The target is a pyridoxamine 5'-phosphate oxidase family protein from Chrysiogenaceae.

Target sequence: MENIKQYFVDTEGQGTLGTASAEGKVNMALYSKPFFLGGDDQLSFVMAKKLSFRNVQENPHACYLFVESGRGYQGCRIYLRCIEVNEDSSRINQLMEESGYEFSTAQGVNDAALVTFHIEGTVPLVGQTVAHKKG

Starting binder sequence: GPYDIPIELFKNDDGKYVARVGDSKPSDAQYAYVKELATAFARENKATKIDVEFAEGGKVVKINTLFVPQ

Modelled complex:
């Protein structure tokens, strides 16, 4: 995928971020499409300071699984390594407002961080050998 | 440095590596320069993390964490 920013501009779907503790205990959480605030080798999420956030503090590896709207299991998996945590509430509020997102509570910005990842690789959502429902 | 932004690079009393910036709101170009210096300092010291502290009036008002690959 040569232009991942444009892919997300053009494509609707559902995303999940996989993270793990230092011991490898896995967590999966729903995440909206990433922000692209730097070069083409980086992406960012606004992360609530919960398990996924704690995981990336102790294990920088993550994977974003994105399933396109519609049929056919189209999408991608993006392998990530955490490179920066920004806890600036004013920056996070600005970004959320520009993107049309909001926190569920007024205090949400104080419980979130803007986490930036280096993109280590992108692959298709499904492999070449998959089971599917006959249709 | 080339952006005339105050930056101090040090290891604090808790053993953490710090890049303290004397401006709470550097421009994107200034911040990119700060990250280059902070990352080089951390790598020279074999640190996997470095805190970028942003100061206003001598007080640290926000902190970003950089993860430095070895």
């Amino acid at each position: 995928m040569e232009n991942i920013k444009q892919y997300f501009v053009d494509t609707e779907g559902q995303g999940t971020l996989g993270t793990a503790s230092a011991e490898g205990k896995v967590n999966m959480a729903l995440y909206s499409k990433p922000f692209f605030l730097g070069g083409d080798d980086q992406l960012s999420f606004v992360m609530a300071k919960k398990l996924s956030f704690r995981n990336v503090q102790e294990n920088p590896h993550a994977c974003y699984l994105f399933v396109e709207s519609g049929r056919g299991y189209q999408g991608c998996r993006i392998y990530l390594r955490c490179i920066e945590v920004n806890e600036d509430s004013s920056r996070i509020n600005q970004l959320m407002e520009e993107s049309g997102y909001e926190f569920s509570t007024a205090q949400g910005v104080n419980d979130a961080a803007l986490v930036t990842f280096h993109i280590e690789g992108t692959v298709p959502l499904v492999g070449q050998t998959v089971a599917h429902k006959k249709g | 440095g080339p952006y005339d932004i105050p930056i101090e690079l040090f290891k604090n009393d808790d053993g953490k590596y710090v890049a303290r910036v004397g401006d709470s709101k550097p421009s994107d170009a200034q911040y990119a320069y700060v990250k280059e210096l902070a990352t080089a300092f951390a790598r020279e010291n074999k640190a996997t993390k470095i805190d970028v502290e942003f100061a206003e009036g001598g007080k640290v008002v926000k902190i970003n964490t950089l993860f430095v690959p070895q």

All structures here are computed, and each mutation's effect is inferred from the predicted interface, not measured.

## Variant 1: K35W+N64F

K35W+N64F is predicted to be harmful relative to the starting design, our first incumbent. It puts aromatic rings on the binder's first helix and fourth strand. Neither design docks convincingly, so contacts cannot explain the difference.

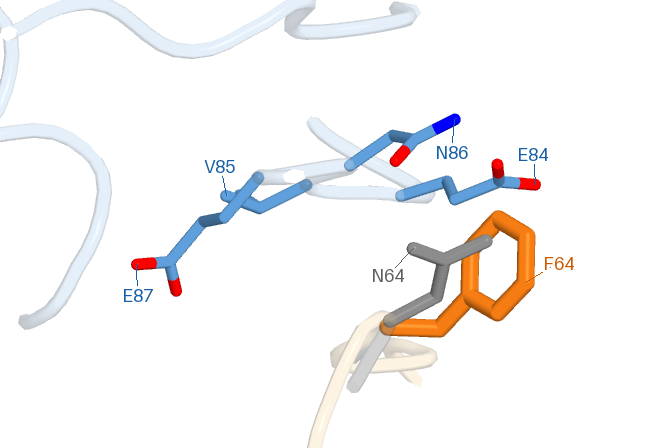
N64F, with the old side chain gray, the new one orange and target residues Glu84 to Glu87 blue. Here and below, any dashes link polar atoms that lie close in one sampled model; the text follows the consensus of the predictions, so the two can differ.

## Variant 2: Y31W+F67E+P69E

Y31W+F67E+P69E comes out behind in the prediction. The helix gains a larger ring, while strand 4 and the tail gain negative charges, but no reliable binding mode emerges.

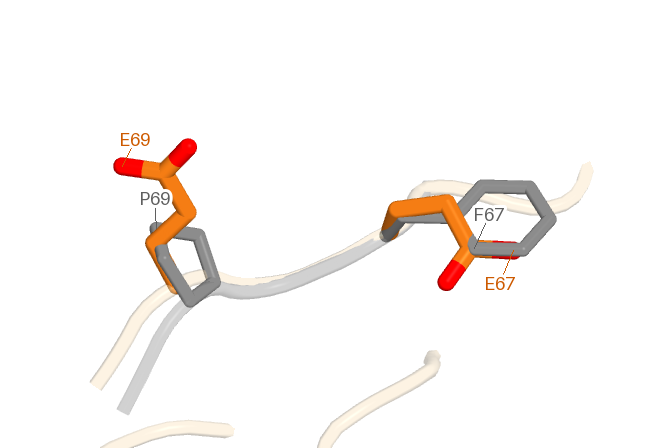
F67E+P69E, with the old binder overlaid on the new pose and no target residue near enough to draw.

## Variant 3: Y31R+T65N+F67R

The calculation disfavors Y31R+T65N+F67R. Two aromatics become arginines and strand 4 loses a strand-friendly threonine; the binder's placement stays uncertain.

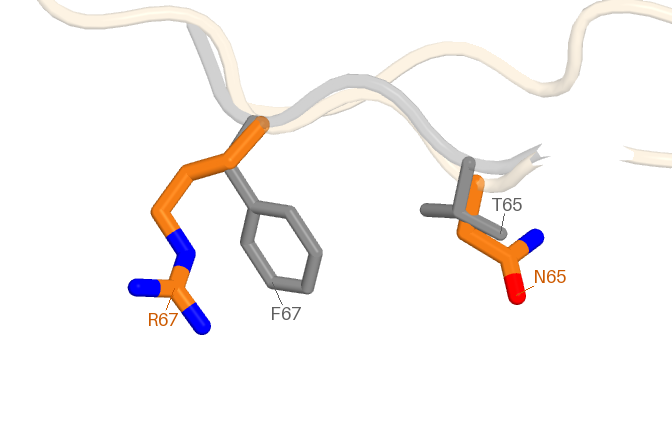
T65N+F67R, with the old binder superimposed on the new pose and no target residue in range.

## Variant 4: K62E+F67P

K62E+F67P is expected to hurt. Both mutations lie in strand 4, one reversing a charge and the other removing a backbone NH. Proline generally suits strands poorly, but without a trustworthy complex that explanation is a guess.

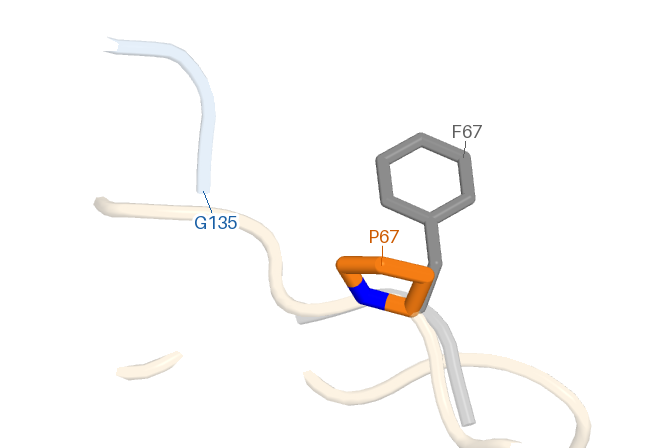
F67P and target Gly135, with the old binder overlaid on the new pose.

## Variant 5: Y31G+F67M

With Y31G+F67M, the design is less likely to bind, by the model. Flexible residues replace two rings, and glycine may loosen the helix, though there is still no dependable interface to inspect.

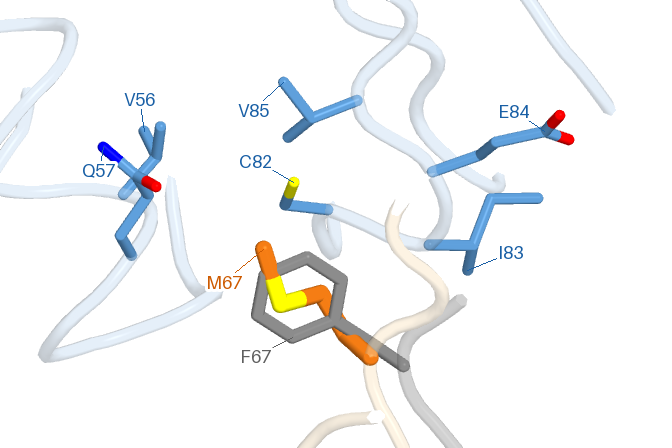
F67M with target Val56, Gln57 and Cys82 to Val85.

## Variant 6: K62I

K62I comes out far ahead in the prediction and becomes the incumbent. The binder now takes a defined position, with Ile62 of strand 4 resting against Asp88 in a target loop. Lysine might seem the natural partner for aspartate, but β-branched isoleucine favors strand geometry and may steady this part of the binder.

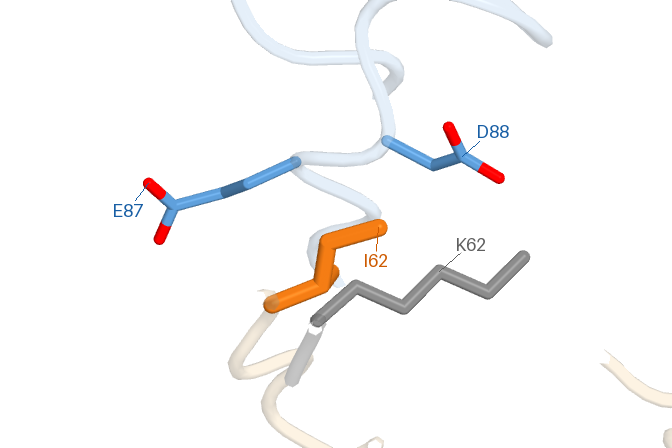
K62I beside target Glu87 and Asp88.

## Variant 7: A29E+I63T

A29E+I63T is predicted to be helpful, and both mutations are kept. Binder position 29, in the helix, has no consistent target partner before or after, and Thr63 only grazes target Glu87, as isoleucine did. The contacts do not explain the gain.

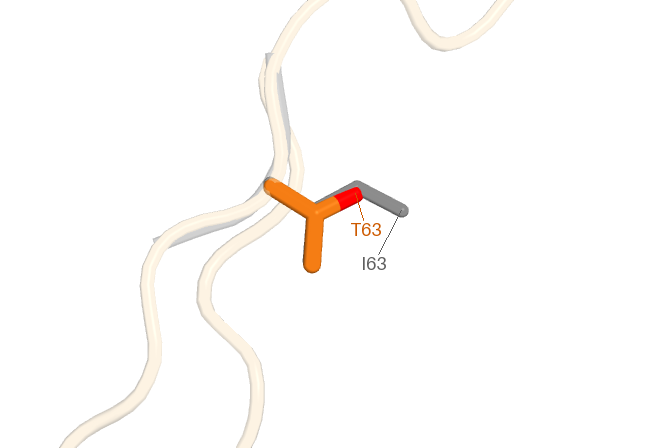
I63T, with no target residue close enough to draw.

## Variant 8: K35N+K49I+L66Y

K35N+K49I+L66Y is strongly disfavored by the calculation. In the incumbent, binder Lys35 forms a salt bridge with target Glu84, binder Leu66 lies against that same glutamate, and binder Lys49 hydrogen-bonds to the backbone of target Gln57. With these side chains replaced, docking becomes uncertain, and no single mutation can be blamed.

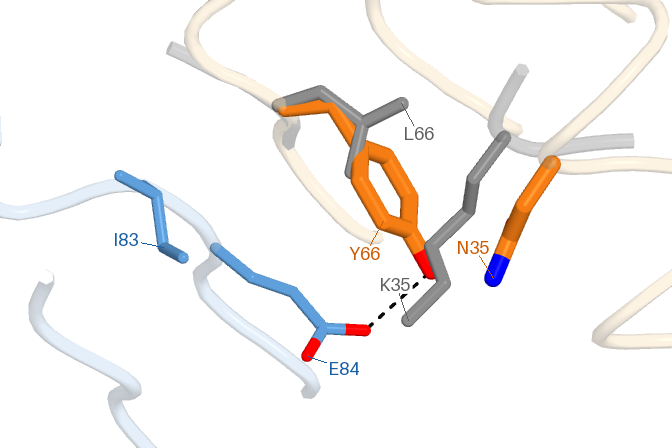
K35N+L66Y with target Ile83 and Glu84.

## Variant 9: A55V+I62Y+P69E

A55V+I62Y+P69E is expected to help and is carried forward. Binder Tyr62 keeps the contact with target Asp88 and adds a hydrogen bond to it. In the binder's tail, Glu69 lies against target Arg81 as proline did but adds a salt bridge, despite approaching the like charge of target Glu120. Either new bond could contribute; binder position 55 stays out of steady contact.

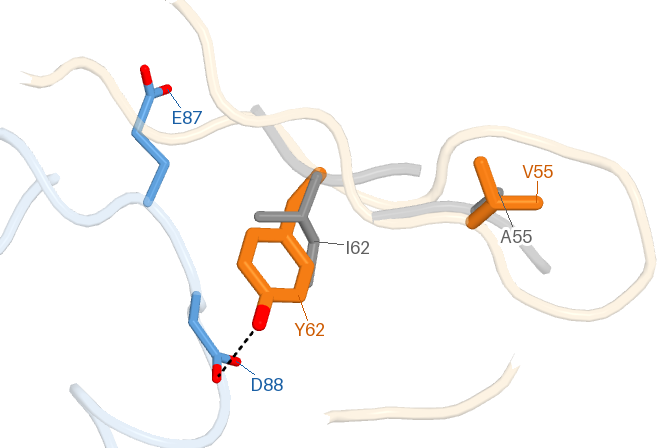
A55V+I62Y with target Glu87 and Asp88.

## Variant 10: L37K+V52I+Y62I

L37K+V52I+Y62I is predicted to be harmless but no improvement, so the incumbent stays. Binder positions 37 and 52 make no lasting target contact. Binder Ile62 gives up the hydrogen bond to target Asp88, while binder Glu69 no longer sits near target Glu120. Perhaps that bond matters little, or the changes cancel.

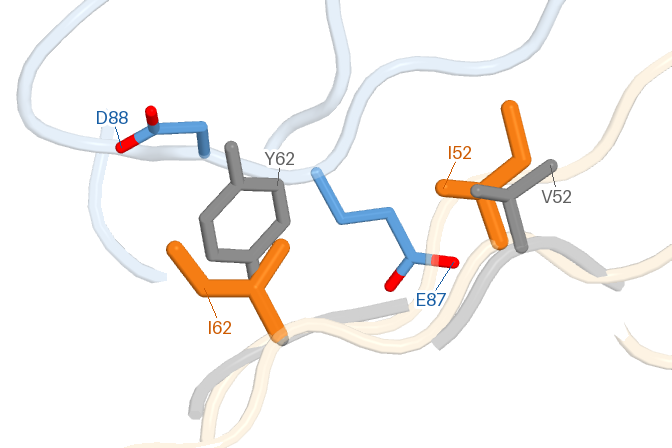
V52I+Y62I with target Glu87 and Asp88.

## Variant 11: Y62K

Y62K falls far behind in the prediction. Binder Lys62 does form a salt bridge with target Asp88, but Lys25, in a binder loop, loses both its own bridge to that aspartate and its hydrogen bond to target Ser90. The lysines plausibly compete for one acid. A new salt bridge must be weighed against whatever it displaces.

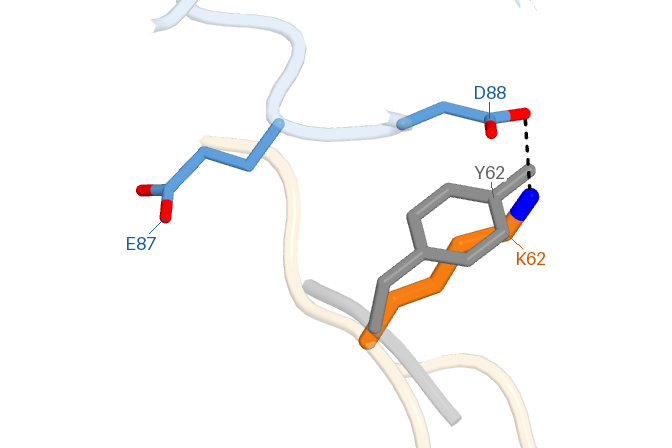
Y62K beside target Glu87 and Asp88.

## Variant 12: K25Y+Y31G+T63M+E69Y

By the model, K25Y+Y31G+T63M+E69Y is much less likely to bind. The binder's new Tyr25 and Tyr69 still touch target Asp88 and Arg81, respectively, but cannot form salt bridges. Binder Gly31 loses tyrosine's hydrogen bond and packing with target Glu84. New hydrogen bonds, including a backbone one between binder Met63 and target Glu87, apparently fail to compensate.

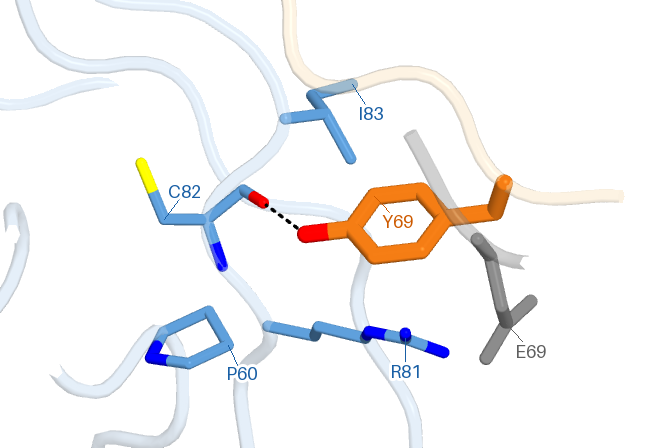
E69Y with target Pro60 and Arg81 to Ile83.

## Variant 13: K25E+K49N+N64Q+L66A

K25E+K49N+N64Q+L66A is predicted to be very harmful, and the binder no longer settles reliably on the target. Its Glu25 would probably repel target Asp88, while its side chains at 49 and 66 are shortened. Glutamine also lengthens binder Asn64, which had fitted against target Asn86 and hydrogen-bonded to the backbone of target Glu87. Any of these could matter.

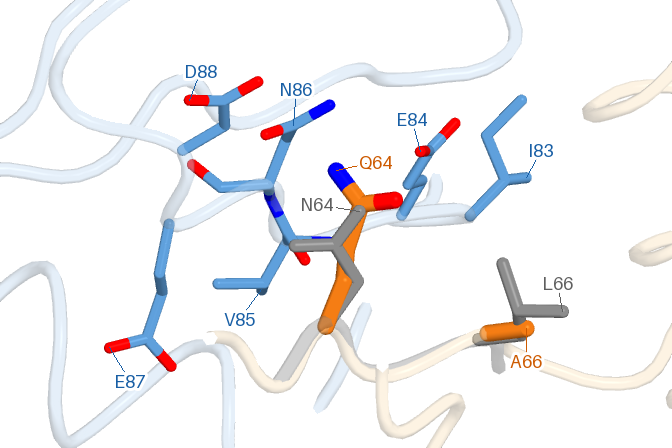
N64Q+L66A overlaid on the earlier design's pose, with target Ile83 to Asp88.

## Variant 14: L37K+F54L+Y62I+F67W

The calculation favors L37K+F54L+Y62I+F67W, making it the incumbent. Like phenylalanine, binder Trp67 contacts target Gln57, Cys82 and Ile83, pairing backbones with the last. It leaves target Val85 but reaches target Glu58, Asn59 and Pro60 and hydrogen-bonds to the backbone of target Val56. Binder Thr65 also gains a hydrogen bond to target Gln57.

Binder Lys37 and Leu54 lack steady target partners, and Ile62 drops tyrosine's hydrogen bond. Tryptophan, with its broad ring and NH donor, is thus the likeliest contributor, though this variant does not isolate it.

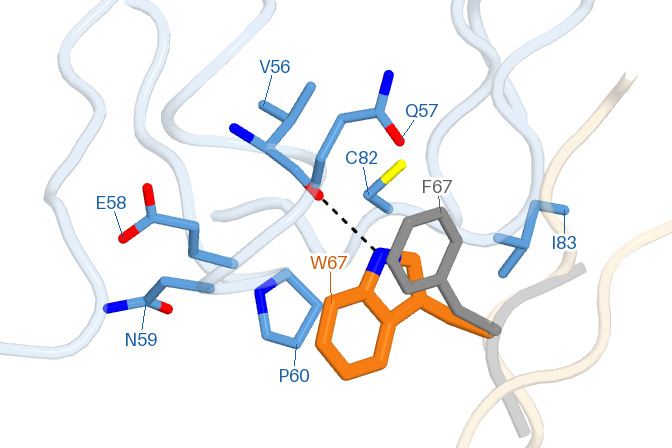
F67W with target Val56 to Pro60, Cys82 and Ile83.

## Variant 15: W67I

W67I comes out behind in the prediction. Binder Ile67 preserves the backbone pairing and the contacts with target Cys82 and Ile83, but loses those with target Val56 to Pro60. The bond from binder Thr65 to target Gln57 also disappears. Hydrophobicity alone seems a poor substitute for tryptophan's reach and hydrogen bonding.

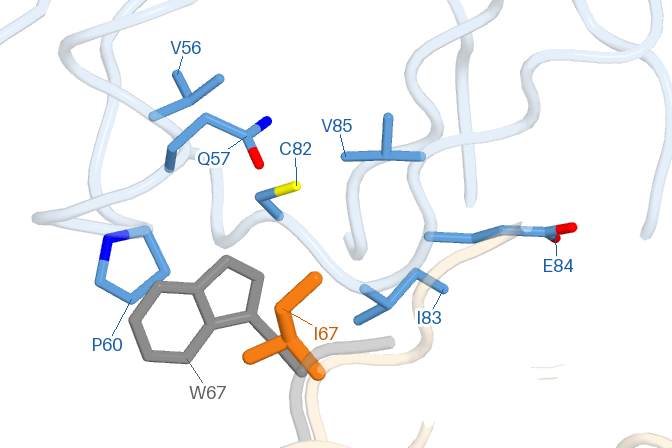
W67I with target Val56, Gln57, Pro60 and Cys82 to Val85.

## Variant 16: P6D+K25N+I62R+W67F

P6D+K25N+I62R+W67F is expected to hurt badly. Binder Arg62 bridges to target Asp88, but binder Asn25 loses lysine's links to target Asp88 and Ser90. Binder Phe67 covers less surface and cannot donate the hydrogen bond to target Val56, while position 6 remains uninvolved. Moving the positive charge to position 62 does not appear to offset these losses.

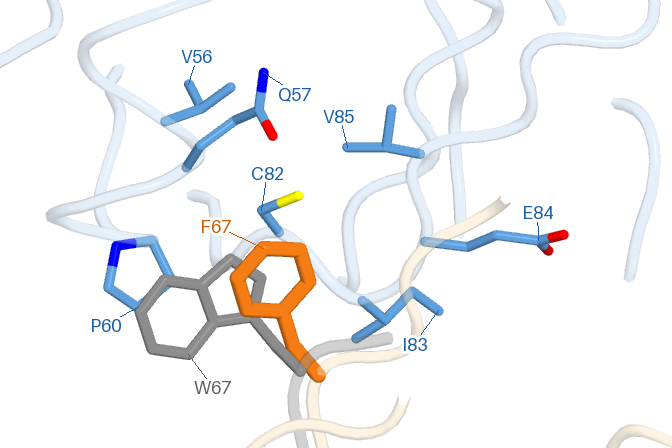
W67F with target Val56, Gln57, Pro60 and Cys82 to Val85.

## Variant 17: L66R+W67H

The calculation heavily disfavors L66R+W67H. Despite its opposite charge, binder Arg66 only brushes target Glu84, where leucine sat snugly. Binder His67 retains the backbone pairing but loses target Val56 and Glu58 to Pro60, and binder Thr65 again loses its bond to target Gln57. Poorer packing at either mutated position could be responsible.

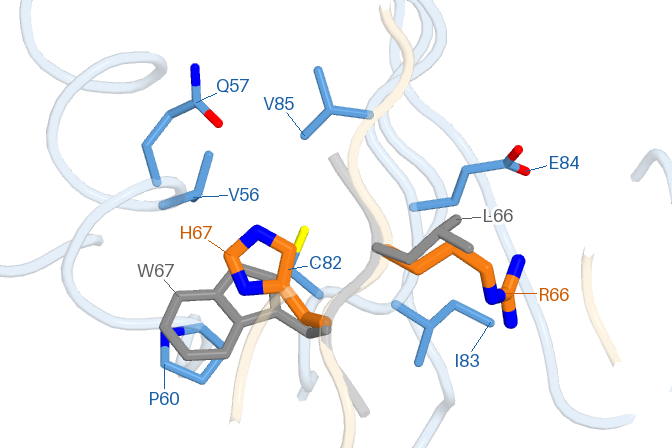
L66R+W67H with target Val56, Gln57, Pro60 and Cys82 to Val85.

## What the target favors

The best design is variant 14, which comes out far ahead of the start in the prediction and has a confidently modelled interface. It carries A29E+L37K+F54L+A55V+K62I+I63T+F67W+P69E.

Final binder sequence: GPYDIPIELFKNDDGKYVARVGDSKPSDEQYAYVKEKATAFARENKATKIDVELVEGGKVVITNTLWVEQ

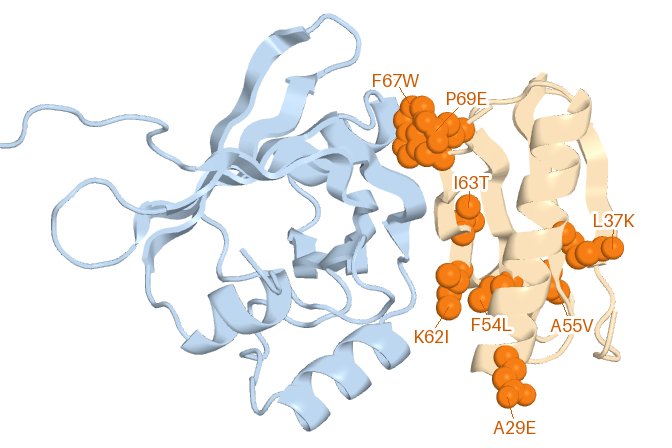
The final complex, with the target pale blue, the binder pale orange and side chains that differ from the start as orange spheres.

The predictions favor a binder strand that pairs with the target's strand, through backbone hydrogen bonds from binder Thr65 and Trp67 to target Val85 and Ile83. The clearest side-chain preferences are at binder positions 62 and 67. The first suits an uncharged residue, isoleucine or tyrosine, against target Asp88. The second suits tryptophan, which spans from the target's strand to its helix and loop at Val56 to Pro60.

Around that strand, the favored design pairs binder Lys25 with target Asp88 and Ser90, binder Tyr31, Lys35 and Leu66 with target Glu84, and binder Glu69 with target Arg81. Binder Lys49 and Asn64 supply hydrogen bonds to the target's backbone. These positions were mutated only in combinations, so their individual importance is less certain.

The predictions argue against a positive charge at binder position 62, a smaller side chain at 67, and replacing several of the surrounding contact residues at once.